# Designing a minibinder against a PIN domain nuclease

The target is a PIN domain nuclease from a toxin-antitoxin system in Pseudomonadota.

Target sequence: MSKMILDASAILAYLFDESSAEMVTPVLENGQGIMSSVNYAEVVSKLIDHHMPAEAIRAALDDLDVEVIAFDTQQAFITGELRADSKPLGLSLGDRACLALASVLQLPVLTADHHWTLMPGTLDVRVIREKKRG

Starting binder sequence: DKSPLIIARNLLKKMLSDTEDPQSRREIERYLRFVEENINNPDISVDEVWRQYFALRGRVERRAAQ

Modelled complex:
């Protein structure tokens, strides 16, 4: 199994034990997950909102065994370039940072947000939210 | 908010998945059951749950290093 980029929604689905995390679990258990440091910050922010103690937040993220990639200027430029196509879809800065990292690394992305599949281009975006009839 | 306990439960499941030592597995399973039984208990202390999580994690790690 090759490495995969996980956005904040995919990581949170796993942490909150949502049924939608079925696709995320094997990626993390096999040590194959990568995430942008921007999405790392988003996850920390969400866990703060849920009143987790700071030490618990750090342990939760450390124990995922996910590789966190620093957000650099190459990614920042691509993140900016993505605004025109992503704005109508409601994608955040953090969403674009994730897509930028996936573009630089040419790796598939897991997300809970189906709107990412509407972005133009050839990036392999996979949606963890499952049911087509749901 | 049950989220901190849900996260502890899921991390215990991952710890169990990563652990082969029979004694460590029994300790993880026991604590996982405790968390599951108390996930809806409004009187449970989140700080104490995570303190015990760290203590367990430390014991499992030390045993694995032997």
């Amino acid at each position: 199994m090759s490495k995969m980029i996980l956005d904040a929604s995919a990581i949170l689905a796993y942490l909150f034990d949502e049924s939608s995390a079925e696709m995320v679990t094997p990626v993390l258990e096999n040590g194959q997950g990568i995430m942008s440091s921007v999405n790392y910050a988003e996850v920390v922010s969400k866990l703060i909102d849920h009143h987790m103690p700071a030490e618990a937040i750090r342990a939760a993220l450390d124990d995922l065994d996910v590789e966190v990639i620093a957000f650099d200027t190459q990614q920042a430029f691509i993140t900016g370039e993505l605004r025109a196509d992503s704005k109508p879809l409601g994608l955040s800065l953090g969403d674009r940072a994730c897509l930028a990292l996936a573009s630089v690394l040419q790796l598939p992305v897991l997300t809970a947000d189906h709107h990412w599949t509407l972005m133009p281009g050839t990036l392999d975006v996979r949606v963890i939210r499952e049911k087509k009839r749901g | 908010d049950k989220s901190p306990l849900i996260i502890a439960r899921n991390l215990l499941k991952k710890m169990l998945s990563d652990t082969e030592d029979p004694q460590s597995r029994r300790e993880i399973e026991r604590y996982l059951r405790f968390v599951e039984e108390n996930i809806n208990n409004p009187d449970i202390s989140v700080d104490e749950v995570w303190r015990q999580y760290f203590a367990l994690r430390g014991r499992v790690e030390r045993r694995a290093a032997q």

Every structure and outcome here is a computed prediction, with no binding measurements behind it.

## Helices 1 and 3 of the binder

Q: Binder Ile6 rests on target Phe16, and binder Phe54 on target Glu55 and Ala59. Is it worth changing isoleucine 6 to phenylalanine and phenylalanine 54 to arginine?

A: Probably not; binding is predicted to fall. The variant cannot be placed reliably on the target, so contacts cannot tell us which replacement is responsible.

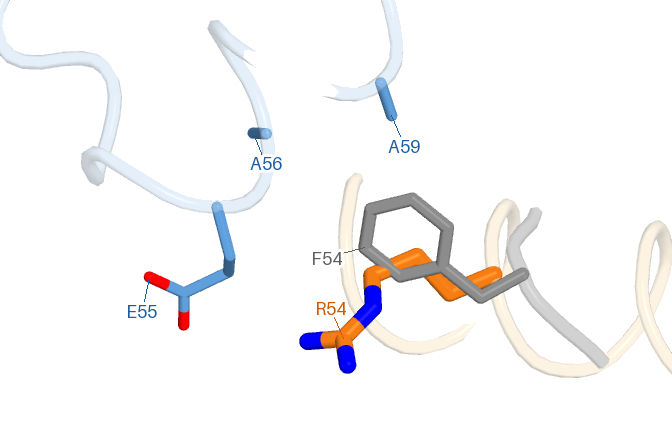
Phenylalanine 54 to arginine, with the old side chain gray, the new one orange, and target Glu55, Ala56 and Ala59 blue. Here and below, any dashes link polar atoms that lie close in one sampled model; the discussion ignores those that don't recur across predictions.

Q: Binder Leu11, in helix 1, touches target Ala60. Does leucine 11 to proline reduce the binder's hold?

A: Yes, the predicted hold is reduced, and no dependable complex emerges. Proline lacks the backbone hydrogen that a helix needs, so it probably distorts helix 1.

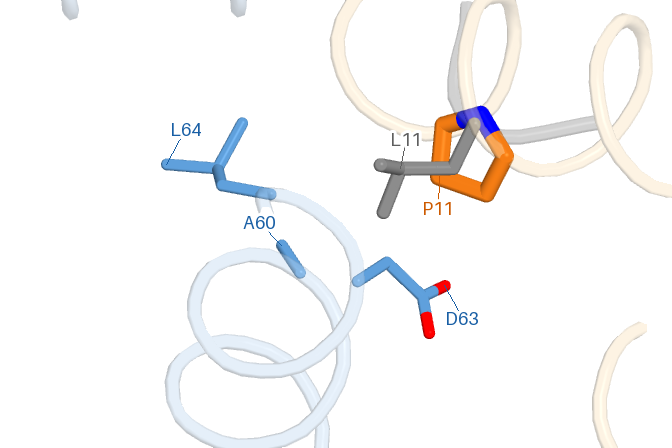
Leucine 11 to proline beside target Ala60, Asp63 and Leu64.

Q: Binder Ser3 touches target Phe16 and hydrogen-bonds to His50, while binder Ile7 nestles against target Leu15, Phe16 and Met52. Binder Lys14 meets target Leu64, hydrogen-bonds to the Asp63 backbone and forms a salt bridge with Asp65. Any benefit from serine 3 to threonine, isoleucine 7 to tyrosine and lysine 14 to methionine?

A: None; together they are a large predicted liability, leaving the binder's position uncertain. Crowding at position 7 and the lost charge at 14 may both contribute.

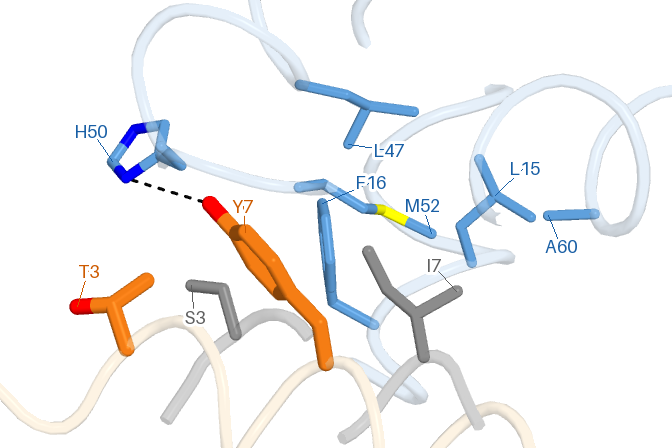
Isoleucine 7 to tyrosine and serine 3 to threonine near target Leu15, Phe16, His50 and Met52.

Q: In binder helix 3, Tyr53 hydrogen-bonds to target Asp63, binder Arg57 pairs with that aspartate's charge, and binder Phe54 covers target Glu55 and Ala59. What is the expected outcome of tyrosine 53 to isoleucine, phenylalanine 54 to methionine and arginine 57 to glutamine?

A: Probably diminished binding. There is no trustworthy complex to inspect, but removing two partners of target Asp63 is a plausible cost.

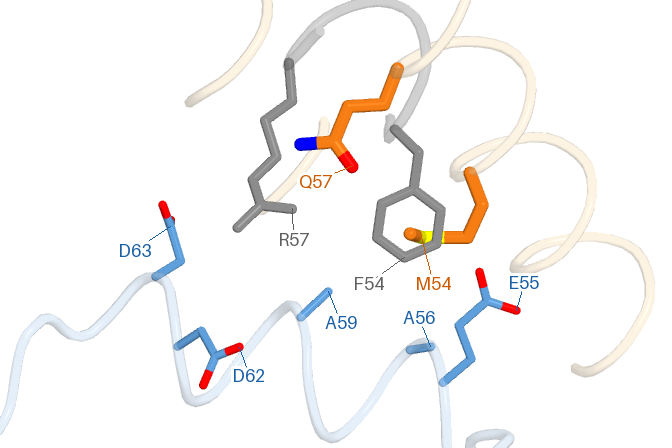
Phenylalanine 54 to methionine and arginine 57 to glutamine near target Glu55, Ala59 and Asp63.

Q: Binder Lys14 engages target Asp63, Leu64 and Asp65. Does lysine 14 to phenylalanine tend to improve or spoil binding?

A: It is predicted to spoil it, so the start remains the best design so far. The new contacts are uncertain, but an uncharged ring probably suits this acidic stretch less well than lysine.

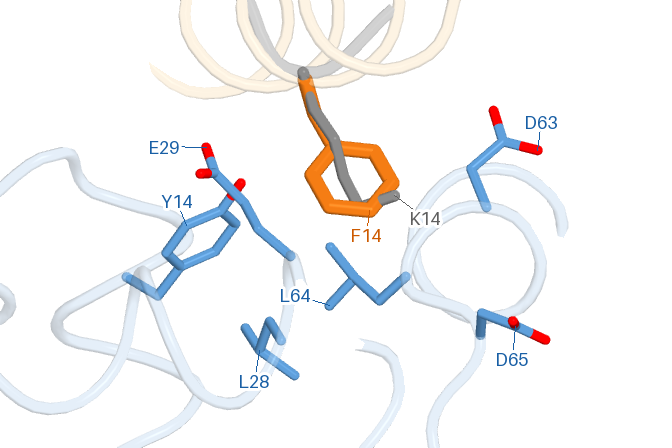
Lysine 14 to phenylalanine beside target Asp63, Leu64 and Asp65.

## Around target Met52 and Ala60

Q: Consider binder Leu11 again, sitting on target Ala60. Is leucine 11 to methionine worth it?

A: Probably, yes. A large gain in binding is predicted, and this variant becomes the best design so far. Binder Met11 reaches both Ala59 and Ala60 of the target, suggesting that a long, flexible side chain fits over these small residues. The gain comes despite lost polar contacts at binder Ser3, Asn10 and Lys13.

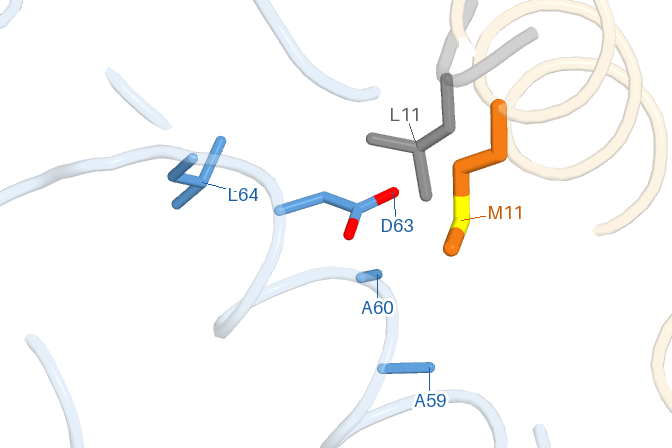
Leucine 11 to methionine beside target Ala59, Ala60, Asp63 and Leu64.

Q: Binder Ile7 lies among target Leu15, Phe16 and Met52. Does isoleucine 7 to tyrosine, on its own, loosen the hold?

A: Yes, the predicted hold is greatly reduced, with no clear placement of the binder. A bulky ring with a polar tip probably fits this hydrophobic patch poorly.

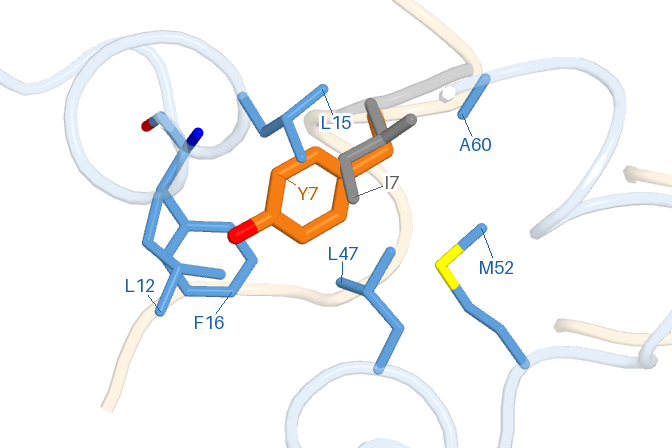
Isoleucine 7 to tyrosine, overlaid on the earlier design's pose, near target Leu15, Phe16, Leu47 and Met52.

Q: Binder Val46 only grazes target His51 and Pro53, and binder Tyr53 now just brushes target Asp63. Any benefit from valine 46 to methionine with tyrosine 53 to arginine?

A: None. Predicted binding drops sharply, and the complex is poorly defined. Such faint original contacts do not explain so large a loss.

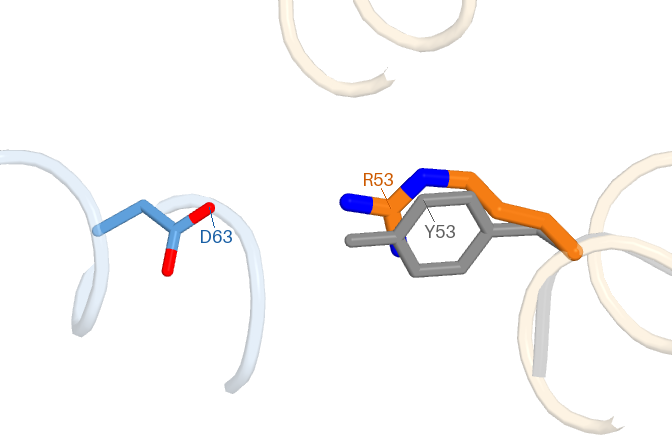
Tyrosine 53 to arginine, overlaid on the earlier design's pose, near target Asp63.

## Around target Phe16, Asp17 and His50

Q: Binder Ile6 and Ile7 share target Phe16, and the latter also touches target Leu15 and Met52. What should we expect from isoleucine 6 to methionine with isoleucine 7 to methionine?

A: Probably diminished binding. Both methionines keep those partners, and binder Met7 adds target Leu47 and Ala60, but binder Arg9 loses its salt bridge to target Asp17. Extra contacts need not mean a better fit, and the stiffer isoleucines may hold their shape better.

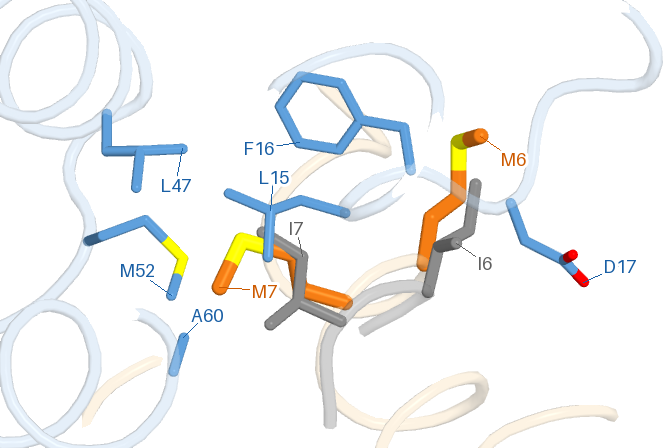
Isoleucines 6 and 7 to methionine near target Leu15, Phe16, Leu47, Met52 and Ala60.

Q: Binder Asp1, in the opening loop, touches and hydrogen-bonds to target His50. Would aspartate 1 to glutamine improve or spoil binding?

A: It is expected to spoil it. Binder Gln1 still touches the histidine but loses the hydrogen bond, and binder Ser3 and Pro4 slip away from that ring. Aspartate may help anchor the start of helix 1.

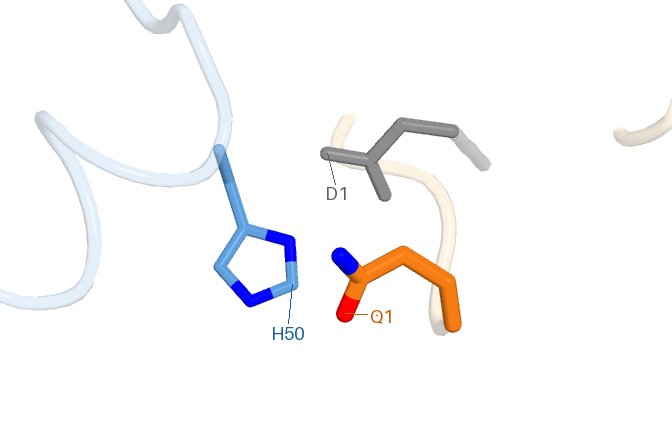
Aspartate 1 to glutamine beside target His50, with the old binder overlaid on the new pose.

Q: Binder Arg9 forms a salt bridge with target Asp17, which binder Asn10 also touches, and binder Met11 covers target Ala59 and Ala60. Are arginine 9 to alanine, asparagine 10 to tyrosine and methionine 11 to tyrosine worth making?

A: Probably not; binding is predicted to fall steeply, and no reliable arrangement appears. The missing salt bridge or either added ring could be responsible.

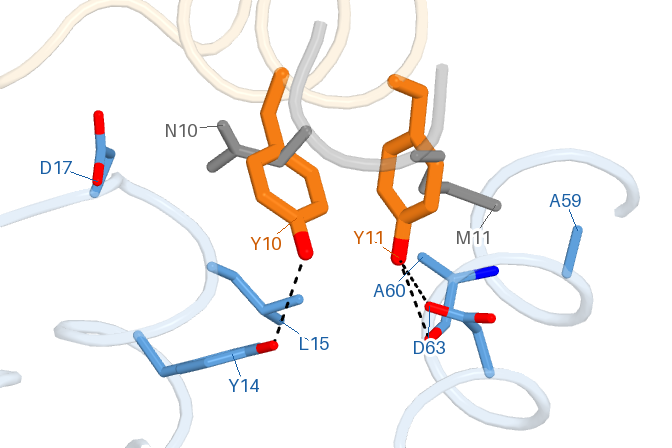
Methionine 11 to tyrosine and asparagine 10 to tyrosine near target Tyr14, Asp17, Ala59 and Ala60.

Q: Binder Asn10 touches target Asp17, and binder Phe54 lies across target Glu55, Ala56 and Ala59. Does asparagine 10 to lysine with phenylalanine 54 to arginine weaken the hold?

A: No, the predicted hold becomes firmer, and both replacements are carried forward. Binder Lys10 forms a salt bridge with target Asp17 and lies along Tyr14 and Leu15. Binder Arg54 pairs with target Glu55 and still touches Ala59. Matching these acidic residues with positive charges probably helps, though neither replacement is tested alone.

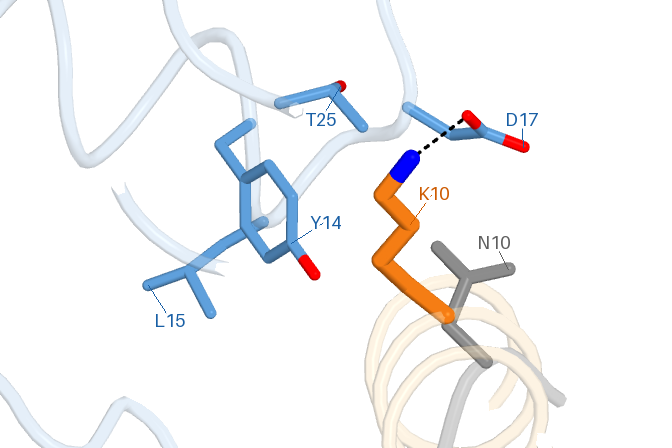
Asparagine 10 to lysine beside target Tyr14, Leu15 and Asp17.

## Along the binder's first helix

Q: Binder Ile6 meets target Phe16, and binder Met11 now touches target Ala60, Asp63 and Leu64. Any benefit from isoleucine 6 to valine with methionine 11 to alanine?

A: None; the pair is a major predicted liability. Binder Val6 keeps its partner, but Ala11 makes no lasting contact, and binder Lys14 loses its hydrogen bond to target Asp63. Alanine is probably too short, although valine may share the blame.

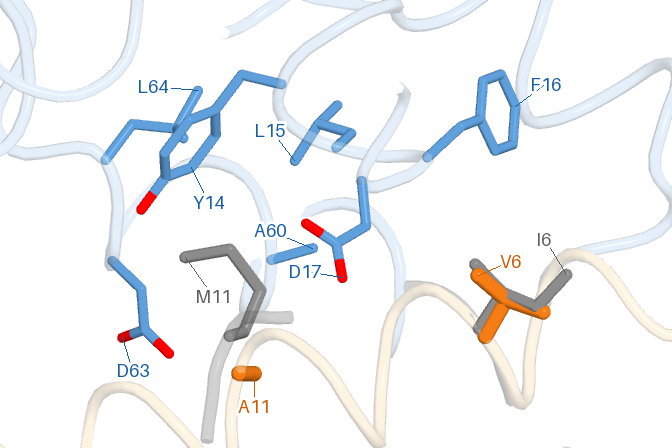
Methionine 11 to alanine and isoleucine 6 to valine near target Phe16, Ala60, Asp63 and Leu64.

Q: Binder Ser3 touches target Phe16 and His50, again hydrogen-bonding to the histidine. What is the expected outcome of serine 3 to lysine?

A: Probably about the same binding, so serine stays. Binder Lys3 touches both rings without the hydrogen bond, which suggests that this bond is dispensable.

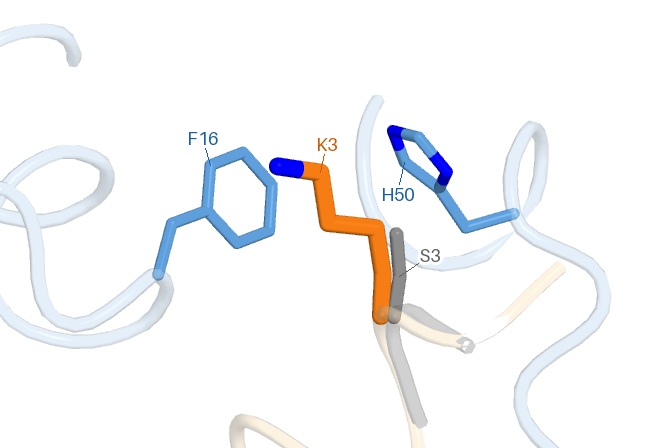
Serine 3 to lysine beside target Phe16 and His50.

Q: Binder Ile7 contacts target Leu15, Phe16 and Met52, while binder Lys13 and Lys14 form salt bridges with target Asp17 and Asp65, respectively. Do isoleucine 7 to leucine, lysine 13 to arginine and lysine 14 to tryptophan improve or spoil binding?

A: They are predicted to spoil it badly, leaving no convincing complex. A ring again displaces the charge at position 14, but the other replacements, including the altered branching at 7, may also matter.

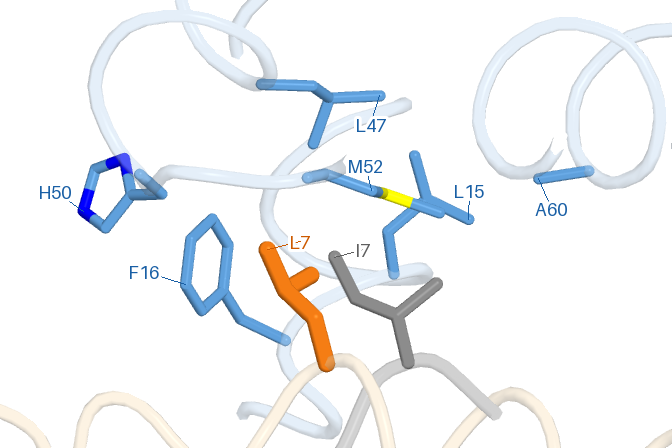
Isoleucine 7 to leucine among target Leu15, Phe16, Leu47 and Met52.

## The target surface from His50 to Ala60

Q: Binder Ser3 meets target Phe16 and His50, and binder Trp50 covers target Met52, Ala56, Ala59 and Ala60. Binder Arg54 pairs with target Glu55 and touches Ala59. Are serine 3 to tyrosine, tryptophan 50 to phenylalanine and arginine 54 to phenylalanine worth it?

A: Probably, yes. A gain is predicted, making this the best design so far. Binder Tyr3 lies against target Phe16 and His50, binder Phe50 against target Met52, Pro53 and Ala56, and the restored binder Phe54 against target Glu55, Ala56 and Ala59. Aromatic packing may outweigh the lost polar bonds, but the credit belongs to the set.

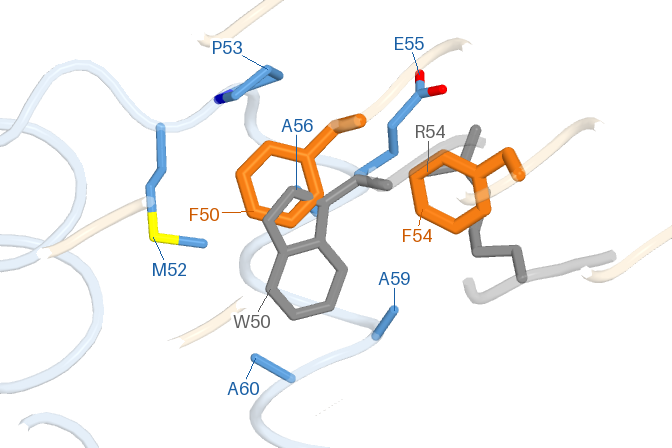
Tryptophan 50 to phenylalanine and arginine 54 to phenylalanine near target Met52, Pro53, Glu55, Ala56 and Ala59.

Q: Binder Tyr3 touches target Phe16 and His50, binder Pro4 touches target His50 and Met52, and binder Phe54 spans target Glu55, Ala56 and Ala59. Do tyrosine 3 to phenylalanine, proline 4 to isoleucine and phenylalanine 54 to asparagine reduce the hold?

A: Yes, the predicted hold is far weaker. Binder Phe3 keeps both partners, but Ile4 retains only target Met52, and binder Asn54 finds no stable contact. Lost packing at positions 4 and 54 is a likely cause.

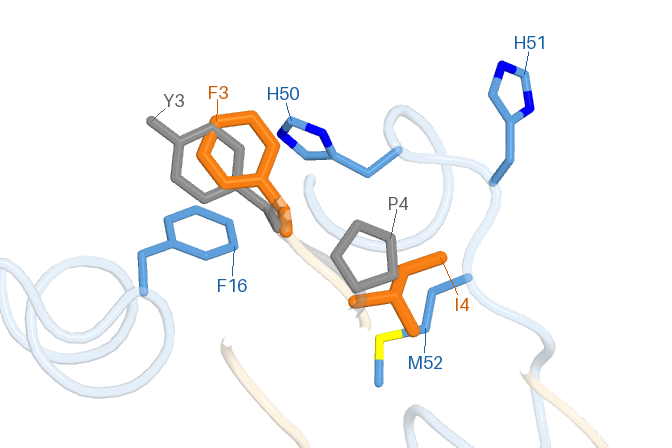
Tyrosine 3 to phenylalanine and proline 4 to isoleucine near target Phe16, His50 and Met52.

## The whole interface

The best design overall combines serine 3 to tyrosine, asparagine 10 to lysine, leucine 11 to methionine and tryptophan 50 to phenylalanine. Its interface is modelled with confidence, and its predicted binding is far better than that of the start.

Final binder sequence: DKYPLIIARKMLKKMLSDTEDPQSRREIERYLRFVEENINNPDISVDEVFRQYFALRGRVERRAAQ

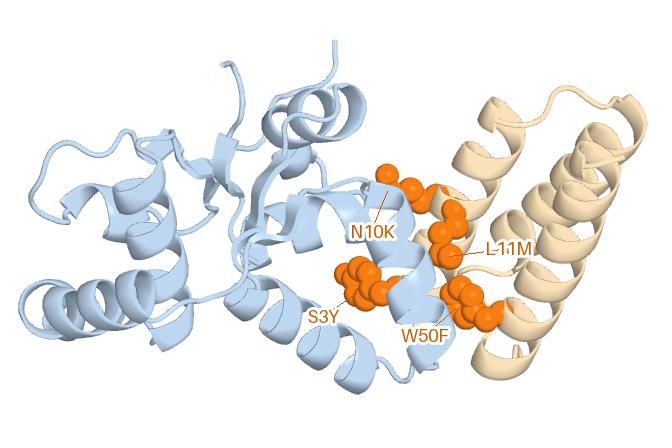
The final complex, with the target pale blue, the binder pale orange and side chains that differ from the start as orange spheres.

The predictions favor a closely fitted hydrophobic center. Binder position 7 suits isoleucine, against target Leu15, Phe16, Leu47 and Met52. Position 11 suits methionine, over target Ala59 and Ala60, the only gain traced to a single replacement. Binder Pro4 and Ile6 extend this surface, and the aromatic Tyr3, Phe50 and Phe54 are favored as a group.

At the edges, they favor aspartate at binder position 1 for target His50, positive side chains at 9 and 10 for target Asp17, and lysine at 14 near target Asp63. They argue against tyrosine at 7, proline at 11 and phenylalanine at 14. With less certainty, since the evidence comes from combined replacements, they also discourage shrinking positions 11 and 54 until they no longer reach the target.